Interviewer: The surface this binder covers runs from a helix near the target's C-terminus across neighbouring strands and loops. The target is SsgA, a Streptomyces-type sporulation and cell division protein from Propionibacteriales.

Its sequence is: MTHALPLRLIDGTGAALRLTAELRYDAADPYAVDAVFHTGEPRGVRWVFARELLSEGLFRPTGEGDVHVSPLVDENGRAIVLIELRSPDGEAVLHAPAEGLATFLQSTYSIISPGEESGHVDLDLLVEELRRSSGPAL

The starting design, an 87-residue minibinder, is: SLKEELKELVDLLIKGVYTQSNSYFDAFKEKLIEIVEGFDKKIAEILKKYLLKLMKKLYPGGIGPWWKQKMEDLEDFIKELVKKKKN

In silico complex, binder last:
């Protein structure tokens, strides 16, 4: 499932550059949203987000590491999500429309409900290997 | 059941990695200690190999300095926990 979402990249002076993010969700990795940010170069920049991090960030500041997601109101009074990214190449600040992100996330919930991601983790081979190596008590 | 315990463990790990959450990592560590308590070293080594392989596959792009250090710390935790098990 793929949605295009218009964003703004905020530079160090506070100036905004418009770009498009292509957001993808697949049941094969139910925990993740795959994003490609199209910056005007033919090869976009790929980033993988936790679906849960994006979902929580719609309502409260979220993230303890290299990705921070927070609700904010922009200079025109519109609801946005502030996304702060840290990479080896530096930091980026993005403004995403909250409604567009929420719509995308709602679409992903119709594929796999929030909190049900582990039902798609296949551990049969691991369990078989552990039992074969230990005995019937496991 | 063992399968359900392992599913919970893997769920905590994957969530911790993707959300970059200390609370998920702490819960993962606690759950791992609980599961491995009844394992001998041979069985614990099998689980360690699986977890380390899984961690390598998670979040292959967009890795920053916080994530890298946290994953190294988590790898060390898993290795030390299993190293202490009896044969």
């Amino acid at each position: 499932m793929t949605h295009a979402l218009p964003l703004r990249l905020i530079d160090g002076t506070g100036a905004a550059l418009r770009l498009t993010a292509e957001l993808r969700y697949d049941a094969a990795d139910p925990y993740a949203v795959d994003a490609v940010f199209h910056t005007g170069e033919p090869r976009g920049v790929r980033w993988v987000f936790a679906r849960e991090l994006l979902s929580e960030g719609l309502f409260r500041p979220t993230g303890e590491g290299d990705v921070h997601v927070s609700p904010l109101v922009d200079e025109n009074g519109r609801a946005i999500v502030l996304i702060e990214l840290r990479s080896p190449d530096g930091e980026a600040v993005l403004h995403a429309p909250a409604e567009g992100l929420a719509t995308f996330l709602q679409s992903t919930y119709s594929i796999i409900s929030p909190g049900e991601e582990s039902g798609h983790v296949d551990l049969d081979l691991l369990v078989e290997e552990l039992r074969r190596s230990s005995g019937p008590a496991l | 059941s063992l399968k359900e315990e392992l599913k919970e463990l893997v769920d905590l790990l994957i969530k911790g990695v993707y959300t970059q959450s200390n609370s998920y990592f702490d819960a993962f560590k606690e759950k791992l200690i609980e599961i491995v308590e009844g394992f001998d070293k041979k069985i614990a080594e099998i689980l360690k190999k699986y977890l380390l392989k899984l961690m390598k596959k998670l979040y292959p792009g967009g890795i920053g300095p916080w994530w890298k250090q946290k994953m190294e710390d988590l790898e060390d935790f898993i290795k030390e926990l299993v190293k202490k098990k009896k044969n």

How do they fit together?

Designer: Binder helices 1 and 3 meet a hydrophobic stretch including target L123, L126 and L130. Helix 1 continues past target Y31, while helices 2 and 4 and nearby loops reach the acidic loop bearing target E64 and D66. The structures and outcomes here are all computed, with no affinity measurements behind them. I mark the target's residues as such; all others are the binder's.

Interviewer: Tell me plainly whether D11→W helps or harms binding.

Designer: It harms predicted binding badly. D11, in helix 1, hydrogen-bonds to target Y31 and rests against target S118. Tryptophan still touches the tyrosine but gives up both the bond and the serine contact, which suggests that bulk is a poor exchange for a small polar group here. The start remains the running best.

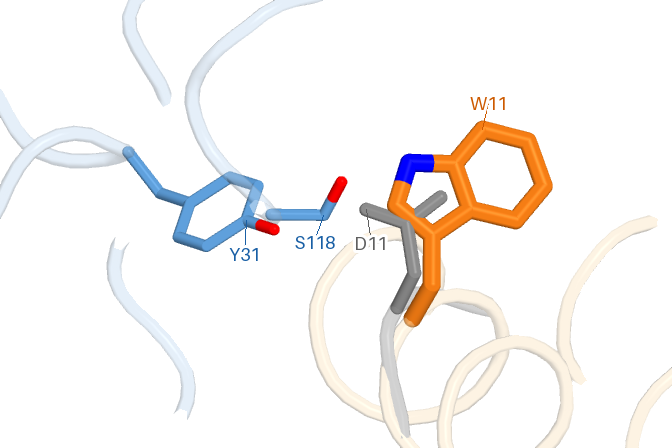
D11→W beside target Y31 and S118, with the old side chain gray, the new one orange and target residues blue. Dashes in these pictures mark polar contacts in a single prediction; the text goes by what most predictions agree on, which may be fewer bonds.

Interviewer: In which direction does N22→E shift affinity?

Designer: Neither; affinity is likely unchanged, so N22 stays. This helix 2 residue bonds to target E64 through both backbone and side chain. Glutamate keeps only the backbone bond and brings two negative charges together, apparently at little cost.

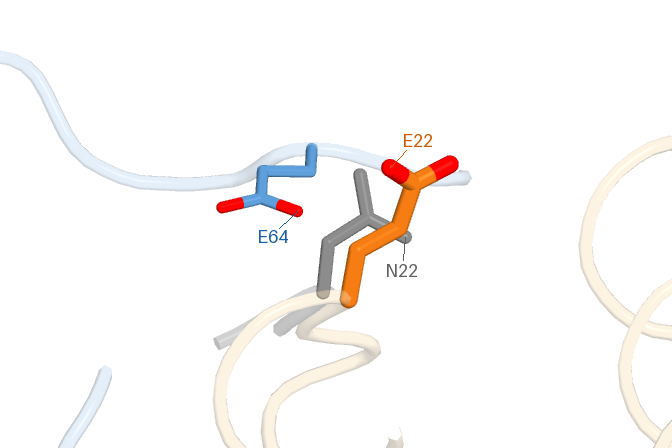
N22→E beside target E64.

Interviewer: Is L6→Y with P65→K favourable or unfavourable?

Designer: Strongly unfavourable in the prediction, and neither is kept. In helix 1, L6 lies against target L126, whereas tyrosine reaches target V127, L130 and R131 and hydrogen-bonds to target S134. In helix 4, lysine loses proline's contact with target R86. The salt bridge from K3 to target D124 also goes. The larger ring may displace helix 1, but either substitution could be responsible.

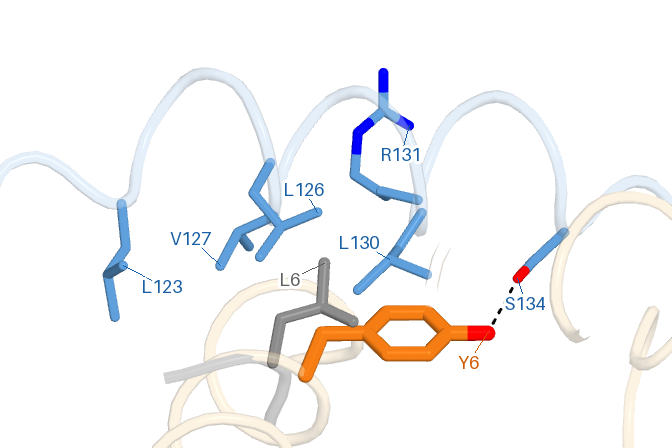
L6→Y among target L126, V127, L130, R131 and S134.

Interviewer: Can the W66→K variant out-bind the running best?

Designer: Yes, it is predicted to, and it becomes the running best. In helix 4, tryptophan lies against target E64 and G65. Lysine keeps the glycine contact and the backbone bond to target D66, but sits near the like charge of target R86. These contacts don't explain the gain.

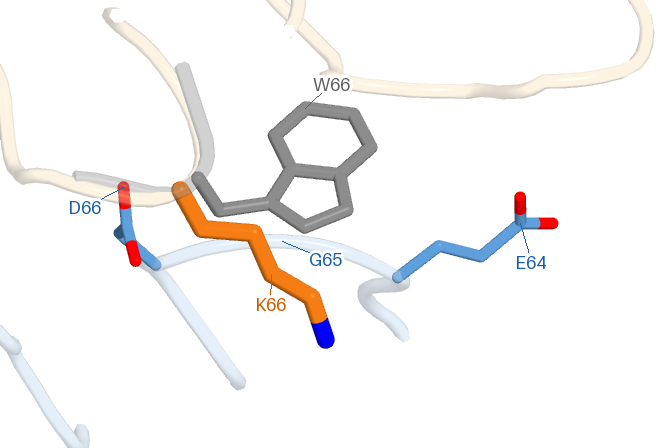
W66→K beside target E64, G65 and D66.

Interviewer: Does Y18→S with K66→H help or harm?

Designer: It does great harm to modelled binding, and both are dropped. Y18, in helix 1, hydrogen-bonds to target D29 and nestles among target Y31, A32, V48 and A50. Serine instead meets target E52 and L53, and the binder shifts position. Histidine bonds to the backbone of target E64. Losing the ring is the likelier cause, though this trial doesn't isolate it.

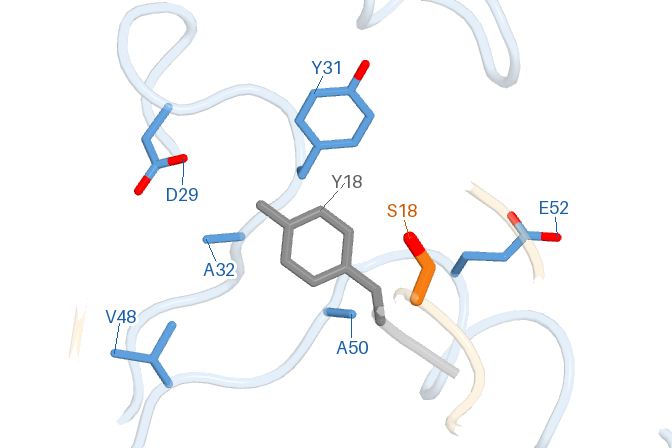
Y18→S with target D29, Y31, A32, V48, A50 and E52.

Interviewer: Which way does G62→K move affinity?

Designer: Neither way, by the prediction, so glycine stays. This loop residue only grazes target R46 and W47, and lysine only grazes target P88. Neither has much hold on the surface.

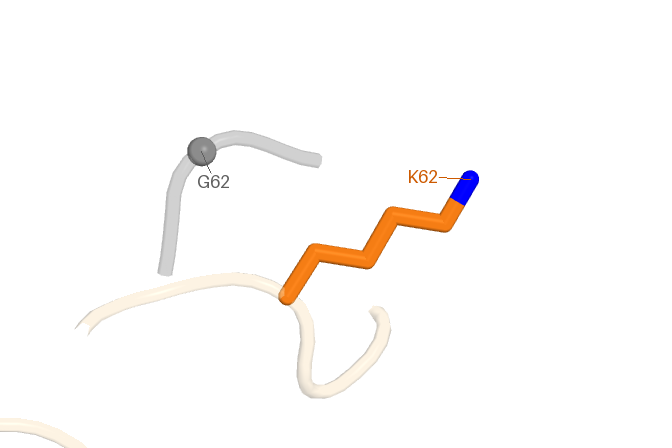
G62→K, with the old binder laid onto the new pose and no target residue close enough to draw.

Interviewer: State whether Q20→D with I43→Q is favourable or unfavourable.

Designer: Unfavourable for predicted binding, so the pair is set aside. Q20, in the loop after helix 1, lies along target G65 and D66 and bonds to the latter's backbone. Aspartate keeps only the glycine contact, perhaps being too short and too negative for this acidic loop. In helix 3, Q43 trades isoleucine's contacts with target S133 and S134 for packing against target L130 and a bond to its backbone. The two effects can't be separated here.

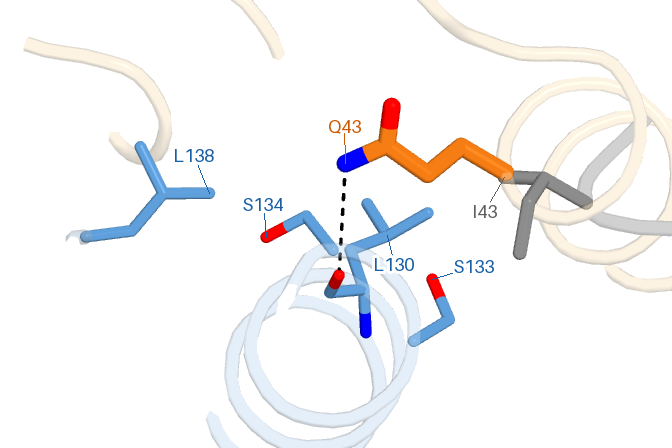
I43→Q with target L130, S133, S134 and L138.

Interviewer: Can K7→L with I43→Q out-bind the running best?

Designer: Yes, it is expected to, and both carry forward. In helix 1, K7 touches only target S118; leucine adds target V121 and L123, hydrophobic partners that suit it. Q43 again bonds to the backbone of target L130. Since I43→Q appears in both a losing and a winning pair, its partners probably make the difference, and its own worth remains uncertain.

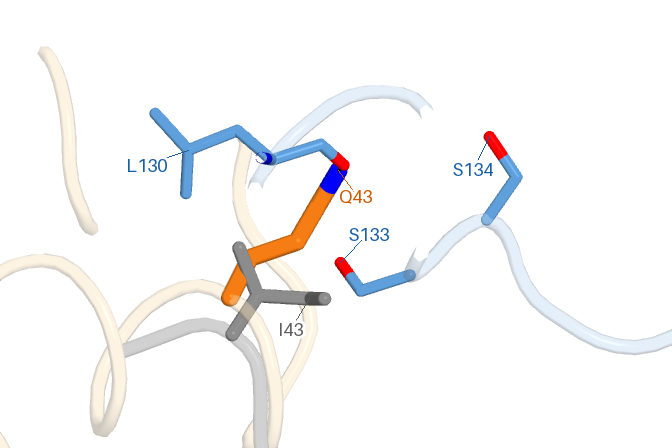
I43→Q with target L130, S133 and S134.

Interviewer: Tell me whether K15→Y with K42→S helps or harms.

Designer: It harms predicted binding severely, and both lysines stay. In helix 1, tyrosine retains lysine's contact with target Y31, adds target E52 and bonds to target E117. In helix 3, serine turns a contact with target S133 into a hydrogen bond. Nothing there accounts for the drop, though removing two positive charges facing an acidic target may matter.

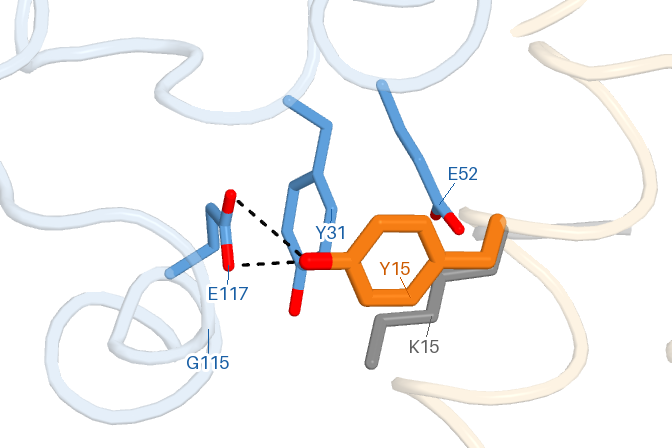
K15→Y with target Y31, E52, G115 and E117.

Interviewer: Predict the direction in which K66→E shifts affinity.

Designer: Neither direction; expected affinity holds level, and K66 stays. Glutamate keeps the contact with target G65, bonds through its backbone to target D66 and forms a salt bridge with target R86. Opposite charges fare alike, so the earlier gain may owe more to removing tryptophan than to adding a positive charge.

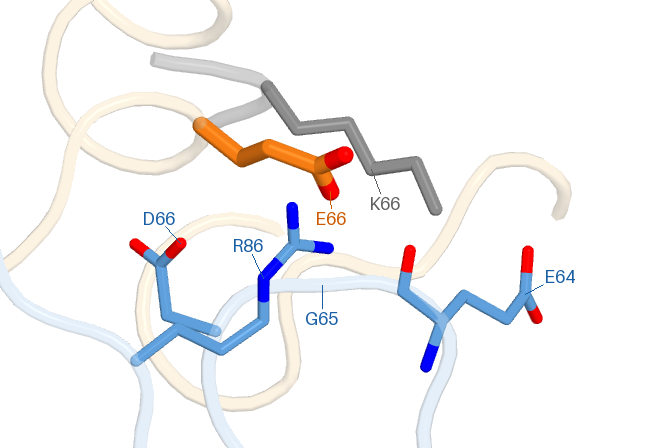
K66→E with target E64, G65, D66 and R86.

Interviewer: Is G62→N favourable or unfavourable?

Designer: Neither; it looks neutral in the model and isn't kept. Glycine brushes target W47 and S87, while asparagine brushes target D66, R86 and S87 without finding a firm partner for its amide.

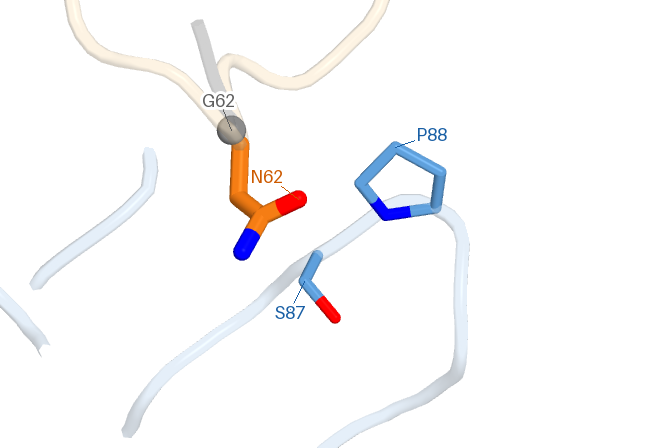
G62→N near target S87 and P88.

Interviewer: Can L6→F with G62→F out-bind the running best?

Designer: No, it is predicted to fall far short. L6 now sits against target L126 and L130. Phenylalanine adds target V127, but L2 loses target L130, Q43 loses its bond to that residue, and V10 slips from target L123 to V121. F62 settles against target W47. Both aromatics tried at position 6 accompany large losses, which suggests crowding, although neither comes alone.

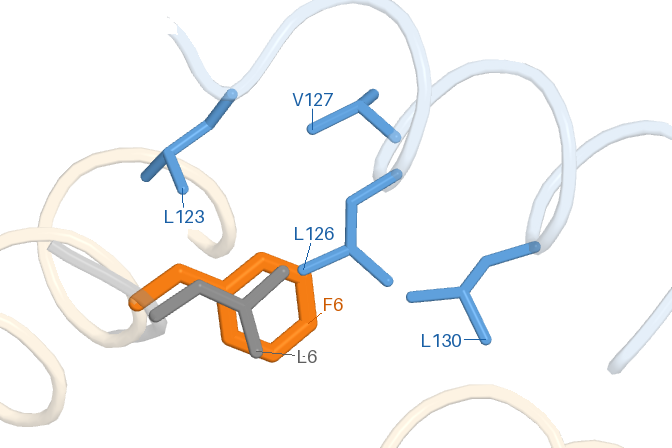
L6→F among target L123, L126, V127 and L130.

Interviewer: Does D40→N with W67→G help or harm?

Designer: It helps predicted binding, and the pair joins the running best. D40, in the loop before helix 3, hardly reaches target S133. Asparagine, which can donate a hydrogen bond, engages that residue's backbone, and Q43 now rests against it too. In helix 4, glycine preserves tryptophan's backbone bond to target D66, so the ring seems dispensable. Either substitution could supply the gain.

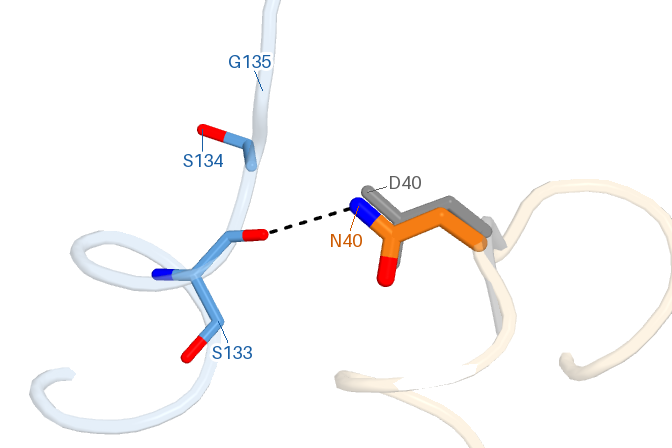
D40→N beside target S133, S134 and G135.

Interviewer: Which way does Y18→V shift affinity?

Designer: Downward; computed affinity drops steeply, so Y18 stays. Of tyrosine's whole cluster of partners, valine reaches only target A50, and the bond to target D29 disappears. Q20 also lets go of target D66. This lone substitution suggests that the site needs tyrosine's reach, and perhaps its hydroxyl, beyond mere hydrophobicity.

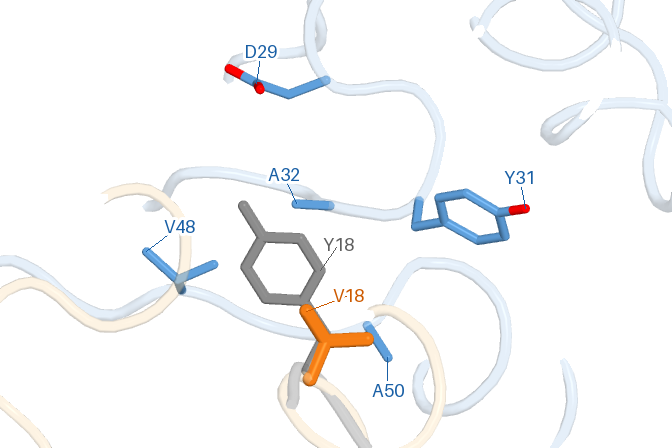
Y18→V with target D29, Y31, A32, V48 and A50.

Interviewer: State whether D11→L is favourable or unfavourable.

Designer: Unfavourable, as modelled, and D11 stays. Leucine still touches target Y31 and S118 but cannot hydrogen-bond to the tyrosine, and L7 loses target S118. Both replacements at position 11 forfeit that bond, which points to its value; tryptophan's bulk may explain its heavier penalty.

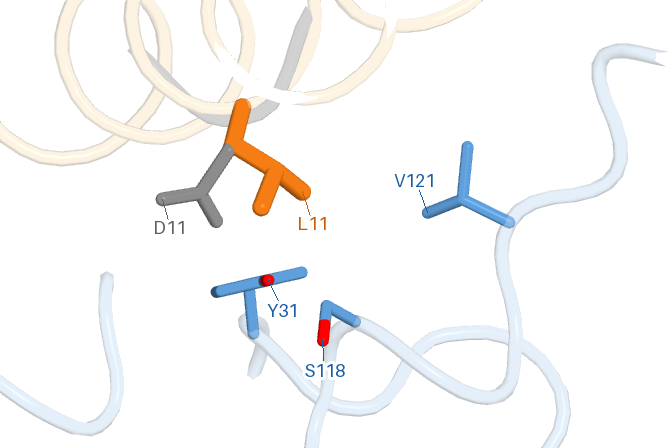
D11→L with target Y31, S118 and V121.

Interviewer: Can V10→Y with Q20→R out-bind the running best?

Designer: No, its predicted binding is far weaker. In helix 1, valine touches target L123, whereas tyrosine moves to target Y31 and V121. Arginine forms a salt bridge with target D66 but sacrifices glutamine's hydrogen bonds there and its contact with target G65. D11, T19 and N22 lose contacts as well, so one or both larger side chains may disturb the fit.

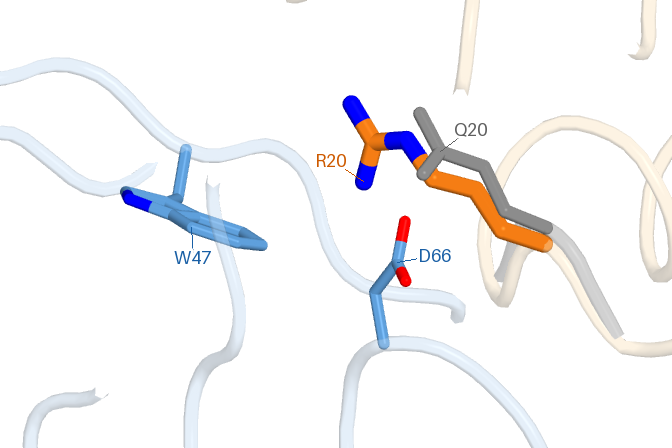
Q20→R near target W47 and D66, with the old binder laid onto the new pose.

Interviewer: Plainly, does N22→R with P65→N help or harm?

Designer: Neither, really; predicted binding is similar, and the running best stands. Arginine loses the side-chain bond to target E64 but keeps the backbone one, as glutamate does. N65 gives up proline's packing against target R86 and S87 and merely skims target D66 and P88. Proline thus looks replaceable, casting more suspicion on L6→Y in the earlier pair.

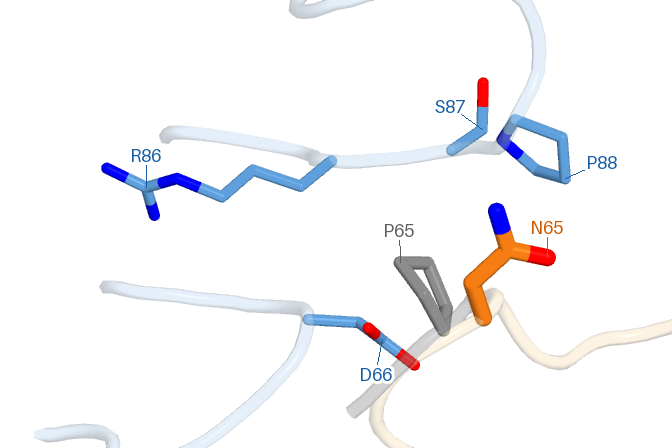
P65→N with target D66, R86, S87 and P88.

Interviewer: In which direction does I46→S with K70→V move affinity?

Designer: Downward; affinity likely drops, and neither is kept. In helix 3, isoleucine lies against target E129 and L130; serine bonds to the glutamate but leaves the leucine. In helix 4, valine loses lysine's bond to the backbone of target E64. Lost hydrophobic packing, the lost bond or both could be to blame.

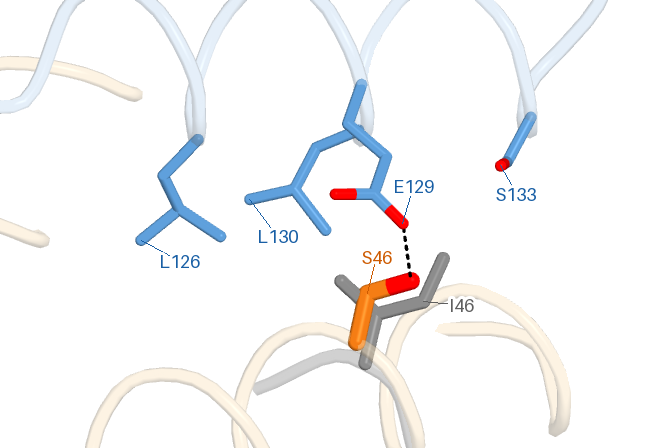
I46→S with target L126, E129, L130 and S133.

Interviewer: Is I63→D favourable or unfavourable?

Designer: Neither; the prediction is neutral, and I63 stays. In this loop, isoleucine lightly touches target D66 and P88, and aspartate only the latter. Q20 and G64 each lose a bond to target D66 without evident cost, so perhaps not every bond there is essential.

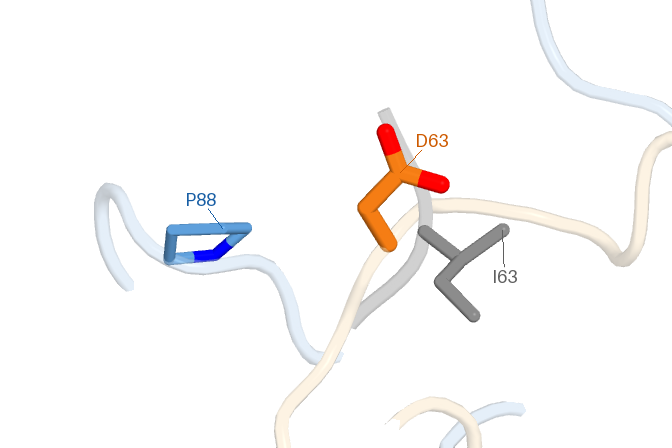
I63→D near target P88.

Interviewer: Which design ranks best overall?

Designer: The one carrying K7→L, D40→N, I43→Q, W66→K and W67→G. It is predicted to bind far better than the start, and its interface is modelled with confidence.

Its sequence is: SLKEELLELVDLLIKGVYTQSNSYFDAFKEKLIEIVEGFNKKQAEILKKYLLKLMKKLYPGGIGPKGKQKMEDLEDFIKELVKKKKN

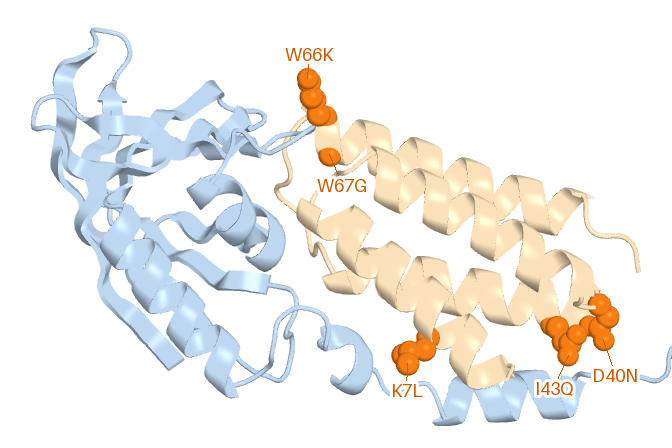
The whole final complex, with the target pale blue, the binder pale orange and side chains that differ from the start as orange spheres.

Interviewer: What does this target want from a binder?

Designer: The predictions most clearly favour tyrosine at 18, filling the site beside target D29 and Y31, and a small hydrogen-bonding partner for target Y31, as D11 provides. On the less direct evidence of paired substitutions, they favour aliphatic side chains at 6, 7, 10 and 46 against the hydrophobic stretch from target V121 to L130. Neutral amides at 20, 40 and 43 suit the target's exposed backbone, and the lysines at 15, 42 and 70 seem worth keeping.

Around target E64 and D66, positions 22, 66 and 67 appear to work mainly through their backbones. The best design has no tryptophan at 66 or 67, and either charge serves at 66. Polar substitutions at 62 and 63 bring no predicted gain. The predictions argue against shrinking Y18, making position 11 hydrophobic and, more tentatively, putting aromatics at 6 or 10 or a charge at 20.